# Reading an antibody interface on a DUF5615 family PIN-like protein

The target is a DUF5615 family PIN-like protein from Haliscomenobacteraceae, and the binder is an antibody Fv.

Target sequence: MKFIIDAHLPKVVCTYFIELGHEAIHTSDLMLGNKTTDQDITKTADEENAVVISKDSDFYHSFLLFRKPPKLILVKVGNMKLAEVKALFHREAGQLLDLLGNHDLIELHKDQIIAID

Starting Fv: VH: QVQLVQSGAEVKKPGASVKVSCKAFGYTFDKHNIHWVRQAPGQGLEWVGWIDPDLDVTKYAQKFQGRVTMTRDTSISTAYMELSRLRSDDTAVYYCAREENEYFPRYFDVWGQGTMVTVSS VL: DIQMTQSPSSVSASVGDRVTIACRASQDVSNYLNWYQQRPGKAPQLLIYAAKKLQSGVPSRFSGSGSGTDFTLTINSLQPEDFATYYCQQHRFNLFTFGGGTKLEIK

Folding the sequences together gives this model.
């Protein structure tokens, strides 16, 4: 699977999906860096059939209205420290991948994963 | 001006190790992965591996797994490749290259000048 | 492991000629295919990325085409500086593989 992780999440999140044999990029590594727009991310995710991983509710609203991005992991963890975010994704990446086989919208909370669609 | 400058030529005996350096200029060093590519005399290009200087995460071609180590020192914008248990068929020019990308397409937009490593008895 | 096969291994051509170089992947690499030029004694230089996008500063006489497994580099109206070795490279699945190269010689 292909993953686009937006700038509000740590870049290290990409490594957990890459280690499991998937493709992942962080928007900070793009040529436009912090000028990369949500519209461009959503368009690219739709074209590439990629999963967006973000805290930003704008992606959630776009998914509900337009089914774009085609798959979304909405991260609802509040202000977690870097070490806690690393541990969460390291622990949950495998289960997230399994759920993405049958679901297009997933909420990732500190203590649970909720598959919505 | 973006540039990669590599250390000088090395002559080694079989069984030794070599460490090649690659110093970056003109850009934010830890924003780009550094790849290593080698080329034996008269032969084609062979990918060795890459390092993410920000995360200190590496990926090596299977052929080099267990013999290559890629490191970096972000304070001096320098990447390193160390190859151990050298054999005569490790004789090659070793290049470093900077990665750039457009979401999922990835490519090497800037290359170092190359470092000749000669392994002979 | 993805194998990259370039053909021909060498080609002789004259200034002004049109040359086509082929690259074949053993499995689908999407558009994750780049082309590099290497002049004798020099480091490689990027020509084309994402199968068909020209790098900044590359002359428009270079073009790339294809997707999936079959890719082509075309050089229209060869110039003296185009006599070099050309490499394709795939990068799907976080692994990088070069083709064997195509040497373009003057004749």
């Amino acid at each position: 699977m292909k993953f686009i992780i937006d700038a509000h999440l740590p870049k290290v999140v990409c490594t957990y999906f890459i280690e499991l044999g998937h493709e992942a990029i962080h928007t900070s590594d793009l040529m436009l860096g912090n000028k990369t727009t949500d519209q461009d991310i959503t368009k690219t995710a739709d074209e590439e059939n990629a999963v967006v991983i973000s805290k930003d509710s704008d992606f959630y609203h776009s998914f509900l209205l337009f089914r774009k991005p085609p798959k979304l992991i909405l991260v609802k963890v509040g202000n977690m420290k870097l070490a806690e975010v690393k541990a969460l994704f390291h622990r949950e990446a495998g289960q997230l991948l399994d759920l993405l086989g049958n679901h297009d919208l997933i909420e990732l909370h500190k203590d649970q994963i909720i598959a919505i669609d | 001006q973006v540039q990669l400058v590599q250390s000088g030529a090395e002559v080694k005996k079989p069984g030794a190790s070599v460490k090649v350096s690659c110093k970056a200029f003109g850009y934010t060093f830890d924003k780009h992965n550094i790849h290593w590519v080698r080329q034996a005399p008269g032969q084609g290009l062979e990918w060795v591996g890459w390092i993410d200087p920000d995360l200190d995460v590496t990926k090596y071609a299977q052929k080099f797994q267990g013999r290559v180590t890629m490191t970096r020192d972000t304070s001096i914008s320098t990447a390193y490749m160390e190859l151990s248990r050298l054999r005569s068929d490790d004789t090659a020019v070793y290049y470093c290259a900077r990665e750039e990308n457009e979401y999922f397409p990835r490519y090497f937009d800037v290359w170092g000048q190359g470092t000749m490593v000669t392994v002979s008895s | 492991d993805i194998q990259m096969t370039q053909s021909p291994s060498s080609v002789s051509a004259s200034v002004g000629d049109r040359v086509t170089i082929a690259c074949r992947a053993s499995q689908d690499v999407s558009n994750y295919l780049n082309w590099y030029q290497q002049r004798p004694g020099k480091a490689p230089q990027l020509l084309i990325y994402a199968a068909k996008k020209l790098q900044s500063g590359v002359p428009s006489r270079f073009s790339g085409s294809g997707s999936g497994t079959d890719f082509t580099l075309t050089i229209n109206s060869l110039q003296p500086e185009d006599f070099a070795t050309y490499y394709c490279q795939q990068h799907r699945f976080n692994l990088f593989t070069f083709g064997g190269g195509t040497k373009l010689e003057i004749k």

The target's site spans strand residues K2, F3, I4, E23 and I25; helical residues K11, V12, T15, I18, E19, S28, D29, D40, I41, T44 and E48; and loop residues H22, L30, T36 and A50.

All structures and outcomes here are computed predictions, not measurements. Each design is compared with the parent sequence, the best one so far. Numbering runs sequentially along each chain, without an antibody numbering scheme.

## Design 1: light-chain Y32H

Light-chain Y32H, in CDR-L1, makes the modelled interaction much weaker. The tyrosine hydrogen-bonds to target K2 and E23 and rests against E23, whereas the histidine variant cannot be placed reliably. Histidine is also polar, but may be too short to reach these partners.

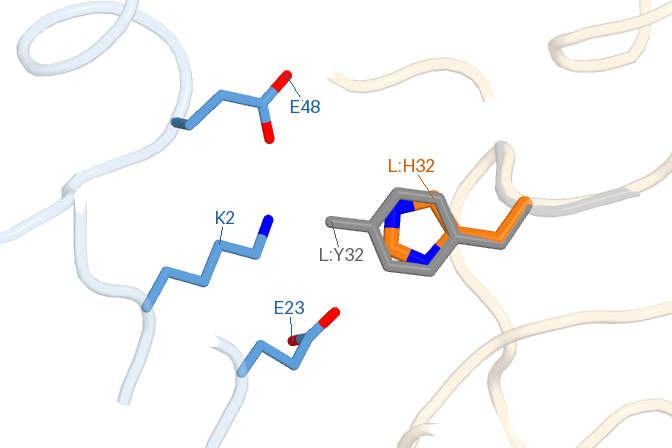
Light-chain Y32H is overlaid on the parent's pose near target K2, E23 and E48, with the old side chain gray, the new one orange and target residues blue. Only one of the repeated predictions is pictured each time, with dashes for its possible hydrogen bonds; only those that persist from model to model count as bonds in the text.

## Design 2: heavy-chain V57L

With heavy-chain V57L, in CDR-H2, the modelled interaction becomes much stronger. Valine has no consistent contact, while leucine lies against target I18. One extra carbon probably lets the two hydrophobic side chains meet. Elsewhere, light-chain Y32 gains packing against target K2, and heavy-chain D52 comes near the similarly charged target D29. V57L enters the parent sequence.

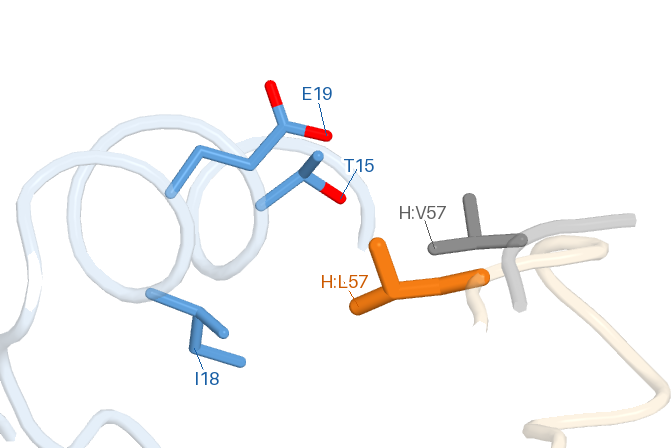
Heavy-chain V57L is shown with target T15, I18 and E19.

## Design 3: heavy-chain K59W

Heavy-chain K59W, also in CDR-H2, greatly weakens the modelled interaction. Lysine only grazes target I18 and E19. Tryptophan settles against I18, but heavy-chain L57 loses its contact there, and heavy-chain D54 loses its salt bridge to target K11. The large ring seems to gain its place at its neighbours' expense.

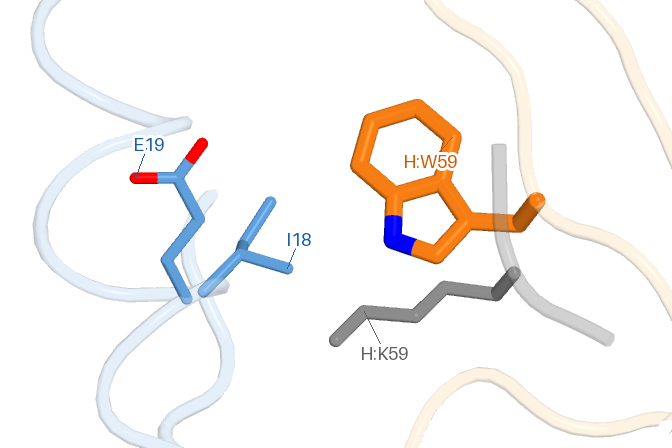
Heavy-chain K59W appears beside target I18 and E19.

## Design 4: heavy-chain Y103T

The modelled interaction is far weaker with heavy-chain Y103T, in CDR-H3. Tyrosine sits among target I4, I25, L30, D40 and T44 and hydrogen-bonds to D40. Threonine yields no dependable pose. It keeps a hydroxyl, but presumably lacks the reach and surface of the ring.

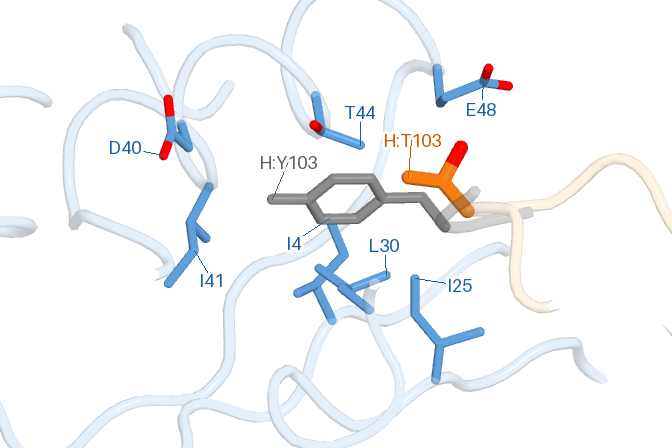
Heavy-chain Y103T is drawn with target I4, I25, L30, D40 and T44.

## Design 5: heavy-chain L55G

Heavy-chain L55G, in CDR-H2, leaves the modelled interaction much weaker. Leucine leans on target K11 and V12, and with glycine the arrangement of the complex is uncertain. Lost nonpolar contact and a more flexible loop could both contribute.

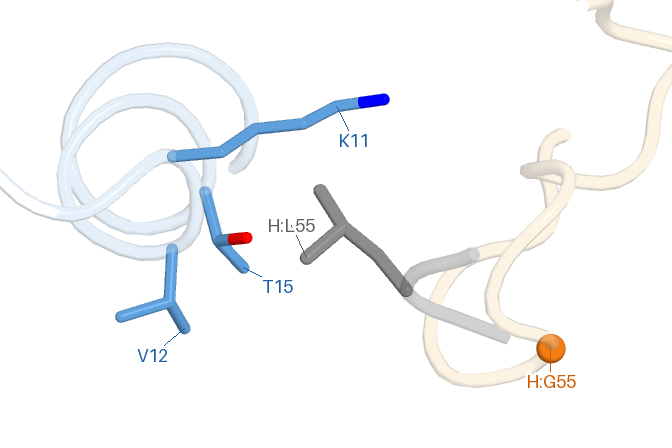
Heavy-chain L55G is overlaid on the parent's pose beside target K11, V12 and T15.

## Design 6: heavy-chain D52S

After heavy-chain D52S, in the same loop, the modelled interaction weakens sharply. Aspartate forms a salt bridge with target K11 despite lying near target D29. The serine variant has no trustworthy placement, which suggests that the attraction to K11 outweighs any repulsion from D29.

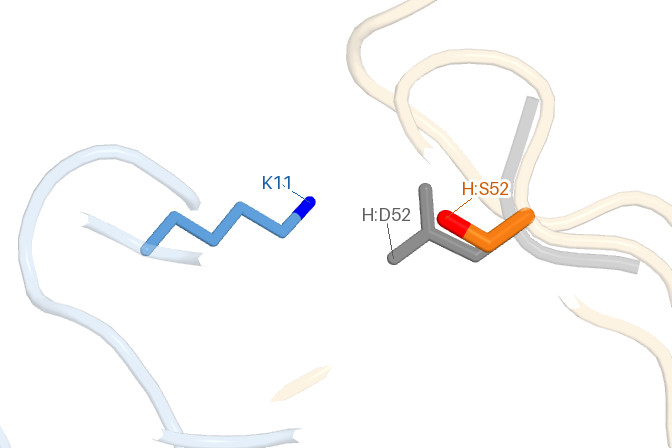
Heavy-chain D52S is laid onto the parent's pose next to target K11.

## Design 7: heavy-chain N101K

Heavy-chain N101K, in CDR-H3, strengthens the modelled interaction. Asparagine only brushes target D29 and L30, while lysine lies against D29 and forms a salt bridge with it. A longer, positive side chain appears to suit this acidic spot. N101K joins V57L in the parent sequence.

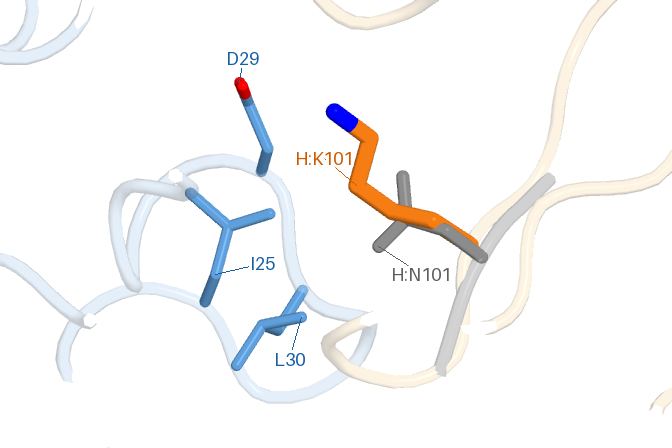
Heavy-chain N101K is shown with target I25, D29 and L30.

## Design 8: heavy-chain D54A, light-chain K52S and F93N

Together, heavy-chain D54A and light-chain K52S and F93N give a stronger modelled interaction. In CDR-H2, D54A trades a salt bridge with target K11 for a marginal contact. Light-chain position 52, in CDR-L2, has no stable contact before or after. In CDR-L3, position 93 keeps its backbone hydrogen bond to target E23, while light-chain R92 comes close to the likewise positive target K2.

These contacts do not explain the gain, and no single edit can take the credit. All three pass into the parent sequence.

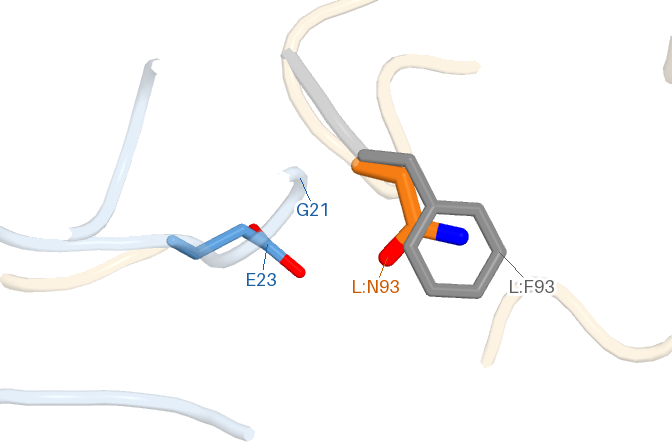
Light-chain F93N appears with target G21 and E23.

## Design 9: heavy-chain K31W and Y103R, light-chain N93Y

Combining heavy-chain K31W and Y103R with light-chain N93Y makes the modelled interaction far weaker. In the parent, heavy-chain K31 of CDR-H1 skims target S28, D29 and L30, heavy-chain Y103 contacts target I4, L30, D40, I41 and T44, and light-chain N93 bonds through its backbone to target E23. The variant cannot be positioned with confidence. Losing Y103 is a plausible cause given design 4, but the edits are not separated here.

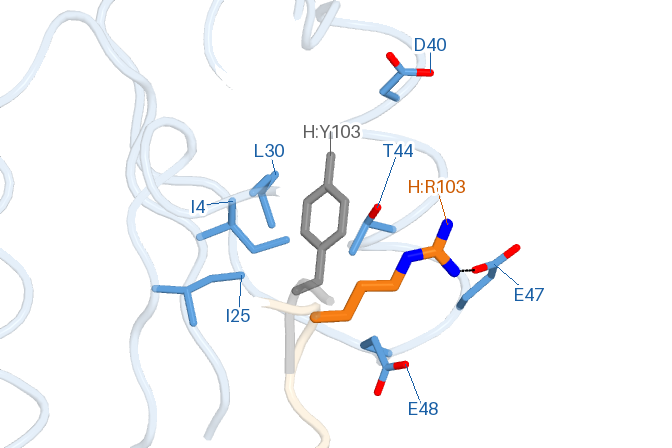
Heavy-chain Y103R is drawn near target I4, L30, D40, T44 and E48.

## Design 10: light-chain Y32F

Light-chain Y32F weakens the modelled interaction greatly. In the current parent, the tyrosine hydrogen-bonds to target K2 and E48; phenylalanine gives no reliable pose. Since only the hydroxyl is removed, its hydrogen bonds probably matter, and histidine's result suggests that their reach does too.

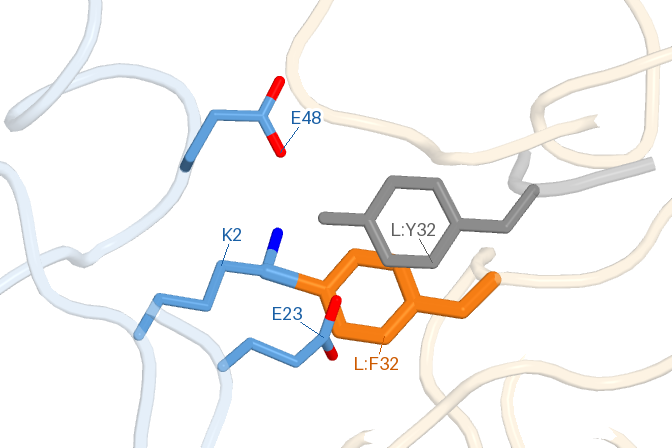
Light-chain Y32F is shown beside target K2, E23 and E48.

## Design 11: heavy-chain L55W

The modelled interaction gets weaker with heavy-chain L55W. Packing shifts from target K11 and V12 to V12 and T15. Heavy-chain L57 gains contact with target E19, and heavy-chain D52 is no longer close to target D29, yet these changes do not compensate. The bulky ring may fit this helix less well than leucine.

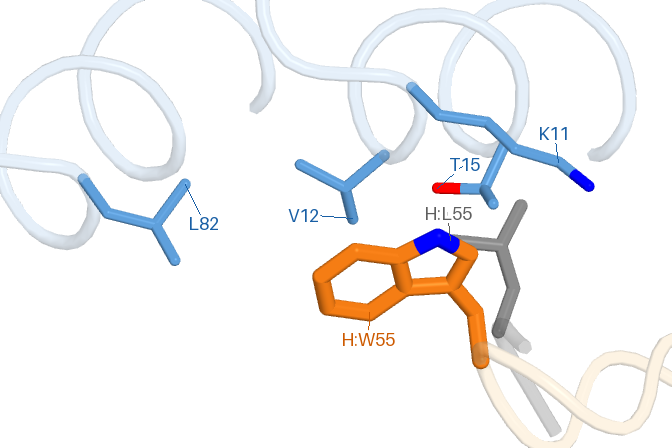
Heavy-chain L55W appears with target K11, V12, T15 and L82.

## Design 12: heavy-chain Y103D

Heavy-chain Y103D produces a much weaker modelled interaction. Of tyrosine's partners, aspartate keeps only target T44, which it touches and hydrogen-bonds to. Heavy-chain K101 also loses its packing against target D29, and heavy-chain F104 against target F3. A short acid is probably a poor match for a partly hydrophobic patch bordered by target D40.

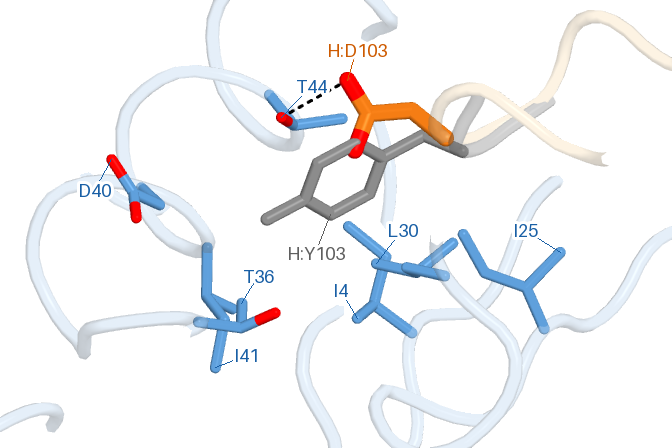
Heavy-chain Y103D is drawn with target I4, L30, D40, I41 and T44.

## Design 13: heavy-chain L55V

With heavy-chain L55V, the modelled interaction is essentially unchanged. Valine keeps leucine's contacts with target K11 and V12 and adds T15, while heavy-chain A54 and L57 gain packing against target K11 and E19, respectively. The added contacts bring no clear benefit, so either branched hydrophobic residue seems adequate. The parent sequence keeps leucine.

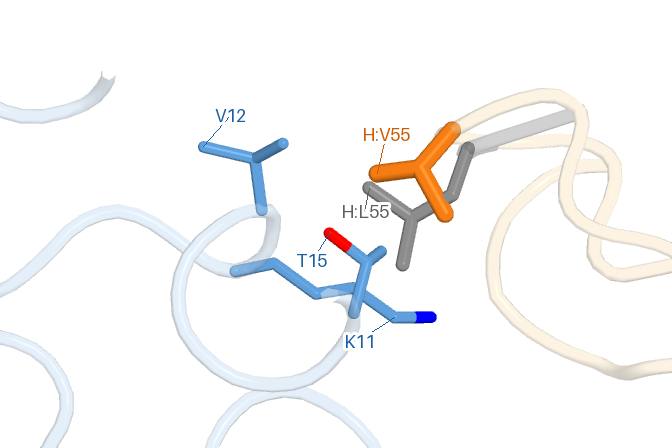
Heavy-chain L55V is shown against target K11, V12 and T15.

## Design 14: heavy-chain L55S, L57Y and F104W

Heavy-chain L55S, L57Y and F104W together leave the modelled interaction far weaker. In the parent, L55 meets target K11 and V12, L57 meets target T15 and I18, and F104 of CDR-H3 nestles among target K2, F3, I4, E23, I25, E48 and A50. The variant's placement is unresolved. Three packing residues change at once, so the loss cannot be assigned to any one.

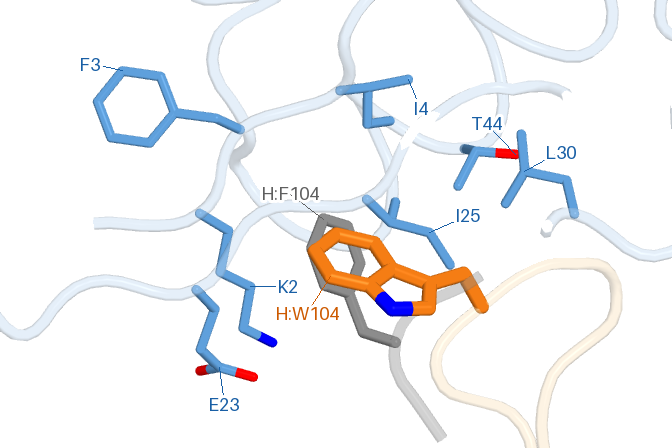
Heavy-chain F104W appears among target K2, F3, I4, E23 and I25.

## What the predictions favour

Design 8 is the best overall, with a much stronger modelled interaction than the starting Fv and a confidently predicted interface. It carries heavy-chain D54A, V57L and N101K, and light-chain K52S and F93N.

Final Fv: VH: QVQLVQSGAEVKKPGASVKVSCKAFGYTFDKHNIHWVRQAPGQGLEWVGWIDPALDLTKYAQKFQGRVTMTRDTSISTAYMELSRLRSDDTAVYYCAREEKEYFPRYFDVWGQGTMVTVSS VL: DIQMTQSPSSVSASVGDRVTIACRASQDVSNYLNWYQQRPGKAPQLLIYAASKLQSGVPSRFSGSGSGTDFTLTINSLQPEDFATYYCQQHRNNLFTFGGGTKLEIK

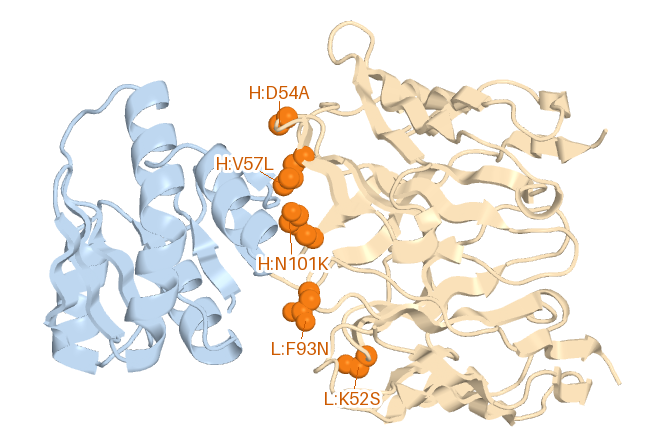
The final complex shows the target in pale blue, the binder in pale orange and side chains that differ from the start as orange spheres.

In heavy-chain CDR-H3, the predictions favour tyrosine at 103, covering hydrophobic surface while bonding to target D40, and lysine at 101 beside target D29. F104 packs broadly against the target's strands, though it is never edited alone. In CDR-H2, they favour aspartate at 52 for target K11, leucine or valine at 55, and leucine at 57 to reach target I18.

On the light chain, they favour tyrosine at 32, with its hydroxyl near target K2 and a glutamate. Light-chain N93 and N94 add hydrogen bonds involving backbone atoms, with target E23 and H22, respectively.

The predictions disfavour replacing either key tyrosine, neutralising heavy-chain D52, stripping the side chain from heavy-chain position 55, or putting tryptophan at heavy-chain position 55 or 59.